Scientist: The target is a cyanovirin-N domain-containing protein from Rhizoctonia solani: MPDLRSFDTCQNMRIKQYNWLVATTTTHSGQEAESEIDLNEFIGMGGVKAYWGGRNLSLFSTHLRMDGTVLQFTMVKMSGPKYDPIIEYEDGSINLKEHIWVDHEGKLVYVS

The starting nanobody, numbered sequentially along its chain, is: EVQLVESGGGLVQAGGSLRLSCVASGIDADNHPMAWYRQPPGNERDWVATIFRVYTFYADSVKGRFTVSRDNAKNTLYLQMNSLEPEDTATYYCWDYYDKIWGQGTLVTVSS

In silico complex, binder last:
């Protein structure tokens, strides 16, 4: 069974485009690597909260950014009359270390 | 500083086509819900179309004739207007829902 390392061992965590987590990781032997993982594959938006095991968080949010291991974002809710839509915003966050790990090759992985 | 600059307006015969452009600066245009509005002479500003990520929405009066789109490499929002009618005569504005910023507008005149 491979040993996974915590996401909080990474540096330079950032969001590329609107859905890719990018980080500087280390391999099992201590070498630095760059790794990317698509957050839209395992984080979704339900009502006003992000949740693990869903999909397409970035299709319902904007301003995705990292603060340490915490993903911060602004949820976008479109509603209102059919003639002039109303858009509402609410800030949210989700701690990526809950389910994002680093494998022995230095790759970011989602563990459900 | 967010700035939106529309262009492409002009005089066109009924049945003709125009493409409007909205060049954004200070933001990535794909990162905010964006819209086209129009203000006919002597009237209130009316919603035309909204785009956010892959989602587009249209007022009933333009559905099937107008298409909103985006070129992320140019940070530019487009409104393709086909089958133009005199009732489409208006100043067309680009709107950033998140920053609440209007462009300066571009005049479209459709003659019969």
């Amino acid at each position: 069974m491979p040993d996974l390392r915590s996401f909080d061992t990474c540096q330079n965590m950032r969001i590329k485009q609107y859905n890719w987590l990018v980080a500087t990781t280390t391999t099992h032997s201590g070498q630095e690597a760059e790794s990317e993982i698509d957050l839209n594959e395992f984080i979704g938006m339900g009502g006003v909260k992000a949740y693990w095991g869903g999909r397409n968080l970035s299709l319902f949010s904007t301003h995705l950014r990292m603060d340490g291991t915490v993903l911060q974002f602004t949820m976008v809710k479109m509603s209102g009359p059919k003639y002039d839509p109303i858009i509402e915003y609410e800030d949210g966050s989700i701690n990526l270390k809950e389910h994002i790990w680093v494998d022995h090759e230095g790759k970011l992985v989602y563990v459900s | 500083e967010v700035q939106l600059v529309e262009s492409g307006g002009g005089l066109v015969q009924a049945g003709g086509s125009l493409r409007l452009s909205c060049v954004a600066s200070g933001i990535d245009a794909d990162n905010h819900p964006m819209a086209w509005y129009r203000q006919p002479p002597g009237n209130e500003r009316d919603w035309v179309a909204t785009i956010f990520r892959v989602y587009t929405f249209y007022a009933d009066s333009v559905k099937g004739r107008f298409t909103v789109s985006r070129d992320n490499a140019k940070n530019t929002l487009y409104l393709q207007m086909n089958s133009l009618e005199p009732e489409d005569t208006a100043t067309y504005y680009c709107w950033d829902y998140y920053d609440k910023i209007w462009g300066q507008g571009t005049l479209v005149t459709v003659s019969s």

All structures and binding outcomes here are computed rather than measured.

Does D30→S + N31→E favour or disfavour binding?

Colleague: It favours predicted binding and becomes the parent. In CDR1, S30 adds a hydrogen bond to target Y18. E31 keeps the hydrogen bonds to target T62 and, perhaps through its extra length, also reaches Y18 and the H63 backbone. Either substitution could be responsible.

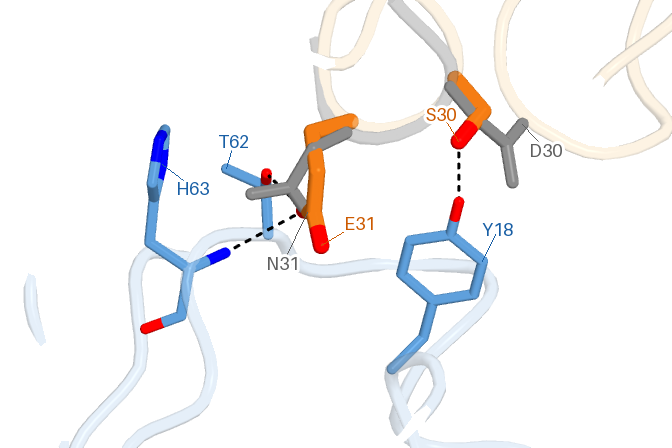
D30→S + N31→E near target Y18, T62 and H63, with old side chains gray, new ones orange and target residues blue. In every panel, a dashed line is a polar contact in that particular model; the text goes by what most predictions agree on, which may be fewer bonds.

Scientist: Would E31→L + Y97→L compromise the binder's hold?

Colleague: Yes, probably severely, as no reliable bound arrangement emerges. Leucine cannot make the side-chain hydrogen bonds of binder E31, and in CDR3 it replaces a ring resting on target I87. Either loss might explain it.

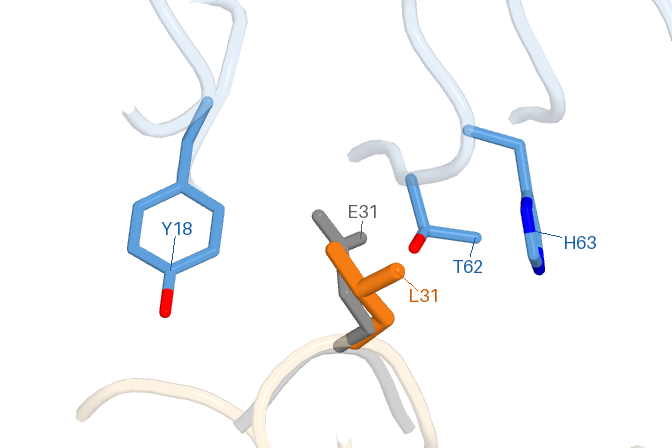
E31→L near target Y18, T62 and H63.

Scientist: Is it true that F57→I + Y98→L binds more poorly than the parent?

Colleague: Yes, in the prediction. I57 in CDR2 still meets target M78, though binder F52 loses that contact. L98 in CDR3 stays against target Y89 and adds a backbone hydrogen bond there, but leaves H63. The smaller side chains may cover this surface less well.

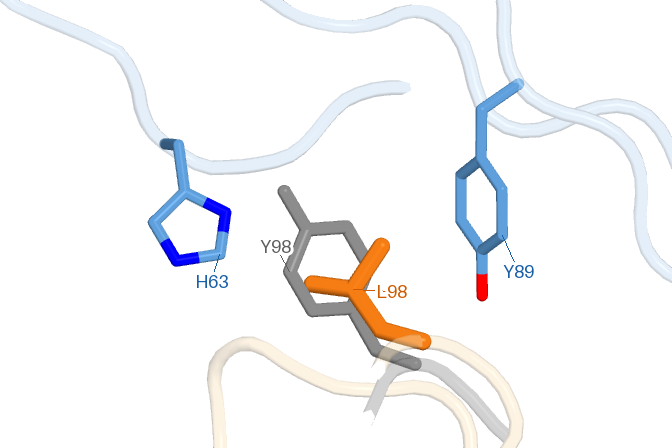
Y98→L beside target H63 and Y89.

Scientist: Does H32→P improve complementarity at the interface?

Colleague: No, modelled binding worsens. The CDR1 histidine lies against target H63, whereas proline only grazes T62. Proline also restricts the backbone, which may add to the cost.

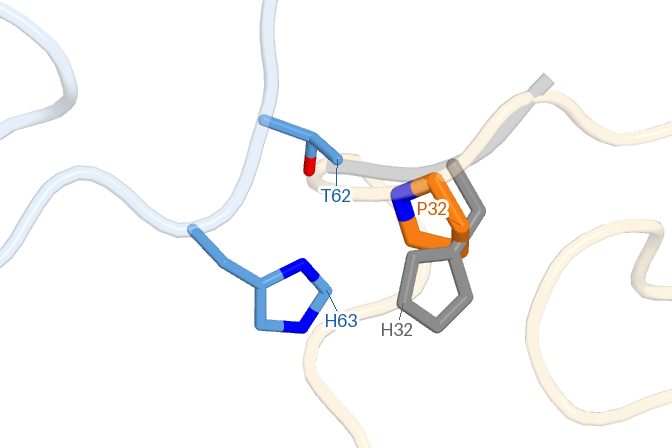
H32→P beside target T62 and H63.

Scientist: How does Y98→R alter the interaction?

Colleague: The predicted interaction is greatly diminished. The tyrosine sits against target H63 and Y89, while the arginine variant cannot be placed with confidence. A flexible, charged chain seems ill suited to those rings.

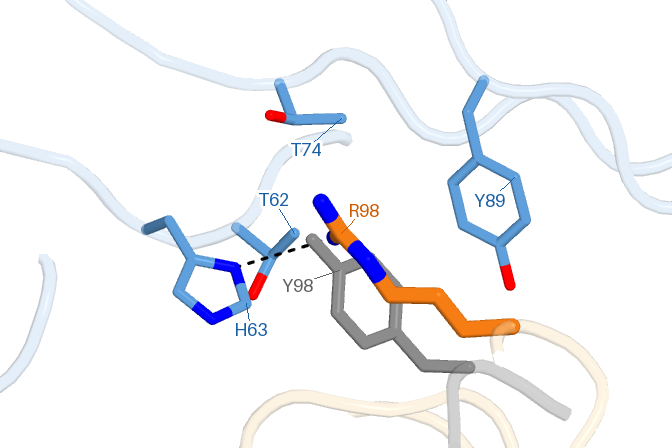
Y98→R with target T62, H63, T74 and Y89.

Scientist: Can S30→R + Y55→L out-bind the parent?

Colleague: No, it is predicted to tie, so the parent stays. R30 touches target Y18 without serine's hydrogen bond. In CDR2, L55 gives up target F60 and merely brushes L59. These lost contacts don't explain the tie.

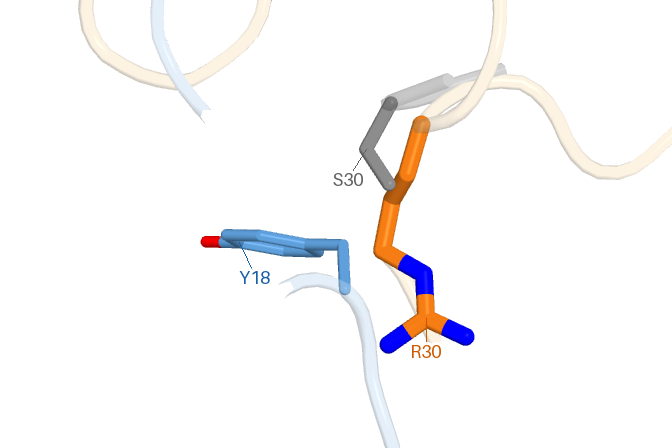
S30→R beside target Y18.

Scientist: Comment on whether Y98→H favours or disfavours binding.

Colleague: It strongly disfavours computed binding. Histidine keeps the contact with target H63 but loses Y89, suggesting that a smaller, more polar ring cannot bridge the two.

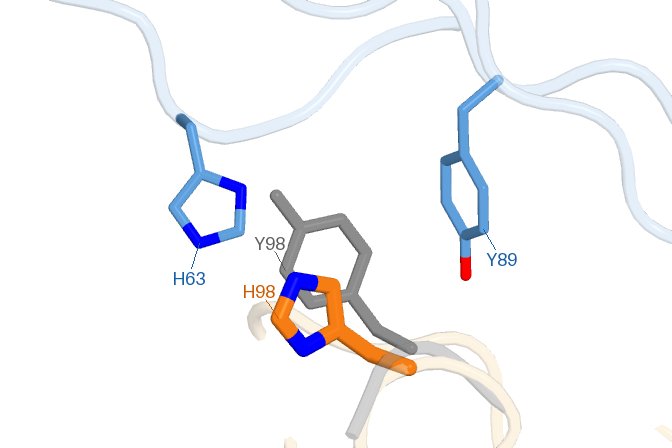
Y98→H with target H63 and Y89.

Scientist: Would P33→G likely loosen the hold on the target?

Colleague: Yes, it is expected to. Glycine gains a backbone hydrogen bond to target Y89 but gives up proline's contact with I87. That nonpolar contact, or the stiffness proline lends CDR1, appears to be worth more.

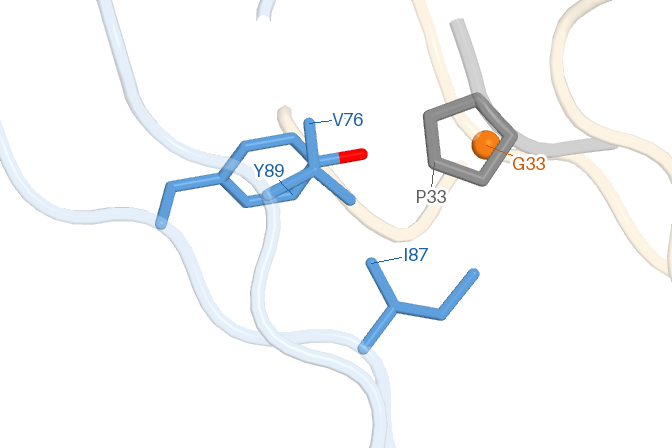
P33→G near target V76, I87 and Y89.

Scientist: In your opinion, does Y55→D bind more poorly than the parent?

Colleague: Yes, predicted binding is weaker. Tyrosine leans on target F60, whereas aspartate finds no lasting partner, although binder W47 picks up target K82. A short, negative side chain probably suits this nonpolar patch poorly.

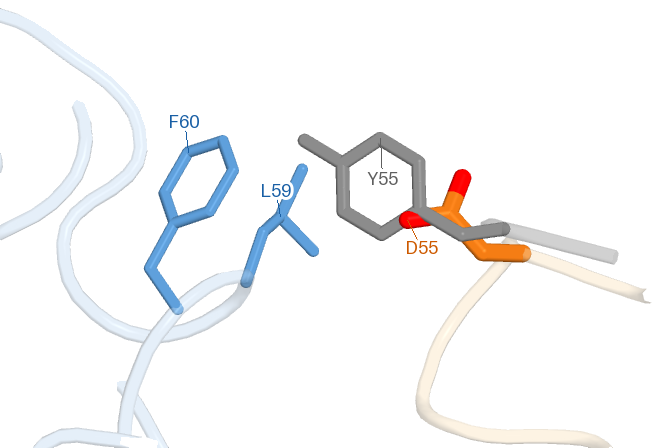
Y55→D near target L59 and F60.

Scientist: Does D28→E improve the fit to the target?

Colleague: No, computed binding is about unchanged, and the parent is kept. Neither acidic residue makes a persistent target contact from this CDR1 position, so the extra carbon presumably has little to act on.

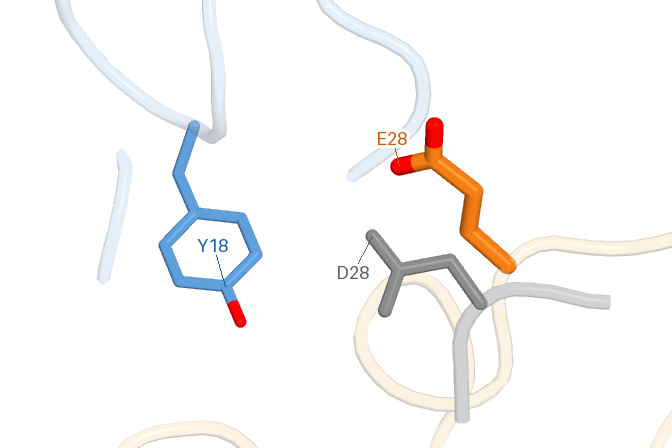
D28→E with target Y18.

Scientist: State how F52→S + Y55→S alters the interaction.

Colleague: It is sharply diminished in the prediction, which settles on no convincing complex. In the parent, F52 in CDR2 covers target V76 and M78, and Y55 meets target F60. Two small polar residues probably leave that hydrophobic surface uncovered, though their effects cannot be separated here.

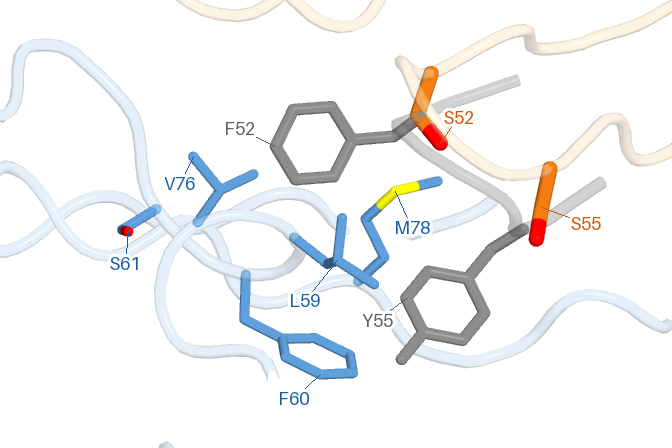
F52→S + Y55→S with target L59, F60, S61, V76 and M78.

Scientist: Can the Y55→R variant out-bind the parent?

Colleague: Yes, it is predicted to, and it becomes the new parent. Arginine preserves the contact with target F60 and adds a hydrogen bond to the L59 backbone, while binder F52 loses target M78. Arginine's long carbon chain plausibly stands in for the ring as its tip reaches a backbone carbonyl.

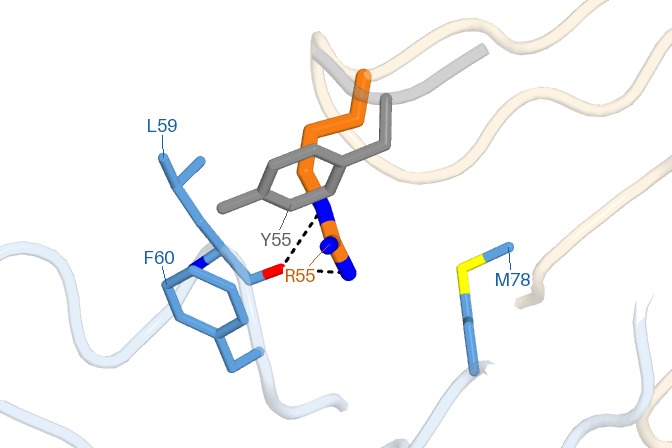
Y55→R near target L59, F60 and M78.

Scientist: Does R53→H + F57→M favour or disfavour binding?

Colleague: It heavily disfavours modelled binding, and the contacts don't show why. H53 in CDR2 still meets target Y18 and L59 and hydrogen-bonds to the S58 and S61 backbones. M57 keeps target M78 and adds P85, and binder F52 and R55 also gain contact with M78.

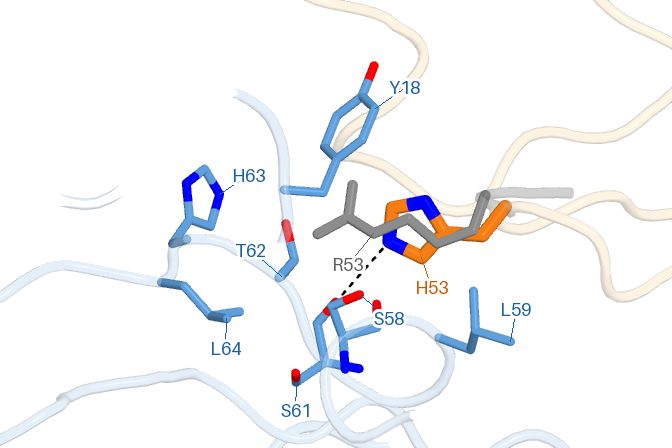
R53→H among target residues including Y18, S58, L59 and S61.

Scientist: Would F52→A compromise the binder's hold?

Colleague: Yes, the expected loss is large, and no dependable binding position is found. In this parent the ring rests on target T62 and V76, and alanine's methyl group is probably too small to fill that space.

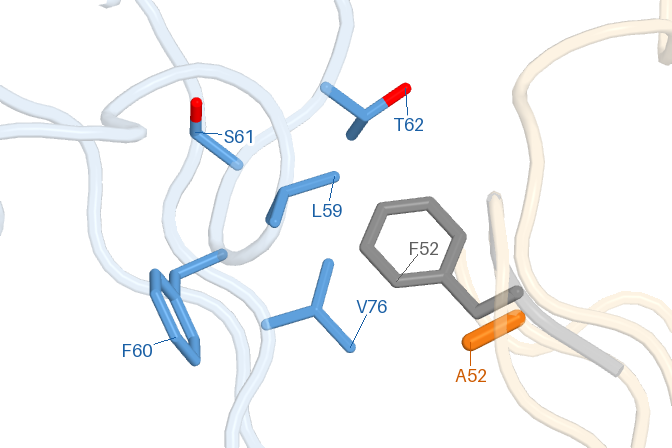
F52→A with target L59, F60, S61, T62 and V76.

Scientist: Is it true that S30→G + Y98→F binds more poorly than the parent?

Colleague: No, it is predicted to bind more strongly and takes over as parent. F98 retains target H63 and Y89, including the backbone hydrogen bond to Y89, and adds T62, so tyrosine's hydroxyl looks dispensable. G30 hardly reaches target Y18, which serine touched, but binder D28 now lies against Y18 and hydrogen-bonds to it. Binder H32 also gains packing against target H63. Glycine may let CDR1 settle differently, but neither substitution can be credited alone.

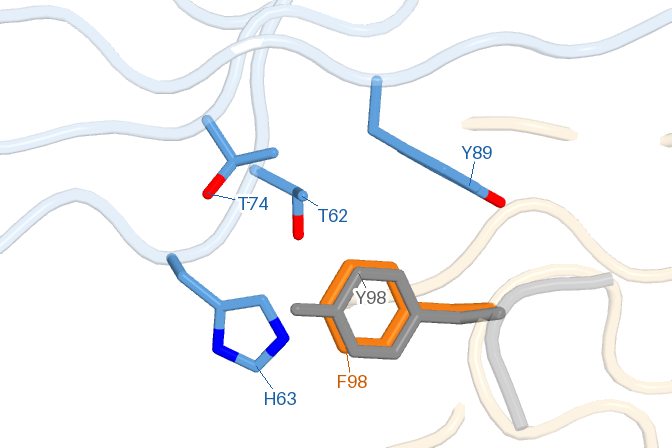
Y98→F with target T62, H63, T74 and Y89.

Scientist: Does G30→Y + F52→L improve complementarity?

Colleague: No, predicted binding is about the same, so the parent stays. L52 keeps only target V76, where phenylalanine also spanned L59 through T62. Binder E31 and H32 lose hydrogen bonds to target T62 and H63, respectively. New contacts may compensate, as binder Y30, T50 and R53 meet target Y18, M78 and T62 in that order.

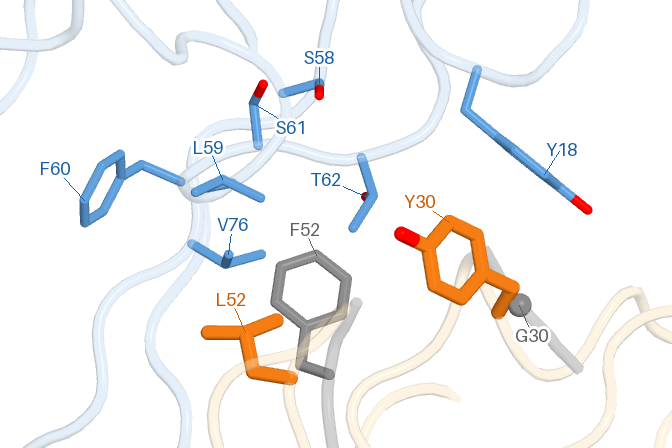
G30→Y + F52→L with target Y18, S58 through T62, and V76.

Scientist: Which design is best overall?

Colleague: The one carrying D30→G + N31→E + Y55→R + Y98→F. It is predicted to bind far better than the starting nanobody, with a confidently modelled interface.

Its sequence is: EVQLVESGGGLVQAGGSLRLSCVASGIDAGEHPMAWYRQPPGNERDWVATIFRVRTFYADSVKGRFTVSRDNAKNTLYLQMNSLEPEDTATYYCWDYFDKIWGQGTLVTVSS

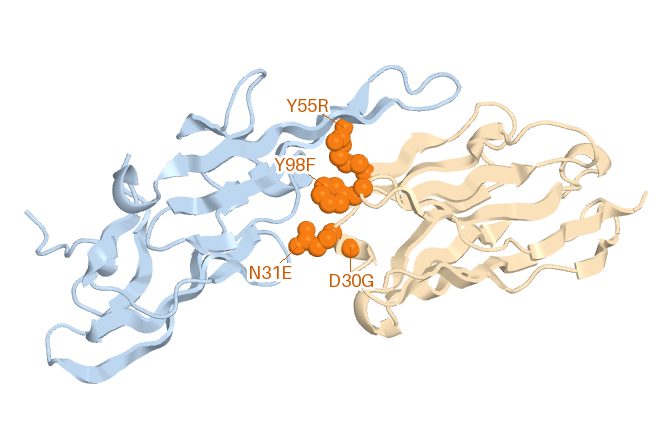
The final complex, with the target pale blue, the binder pale orange and side chains that differ from the start as orange spheres.

Scientist: What does this target want from a binder?

Colleague: The predictions favour a large, mostly nonpolar ring at binder position 98, against target H63 and Y89, and hydrophobic bulk at 52, over target V76. The best design has phenylalanine at both, although leucine at 52 is tolerated alongside G30→Y. At 55 they favour arginine, which both lies on target F60 and hydrogen-bonds to the L59 backbone.

In CDR1, they favour keeping E31 and H32 for polar contacts with target T62 and H63, and P33 against target I87. Position 30 accepts varied side chains. Binder R53, F57 and Y97 seem worth keeping, though the evidence comes only from paired substitutions. Framework Y37 and W47 cover target Y83 through P85 between them, but their preferences are untested.

The predictions argue against arginine or histidine at 98, very small residues at 52, aspartate at 55, proline at 32 and glycine at 33. As P33→G suggests, a new hydrogen bond may not repay the loss of a well-placed side chain.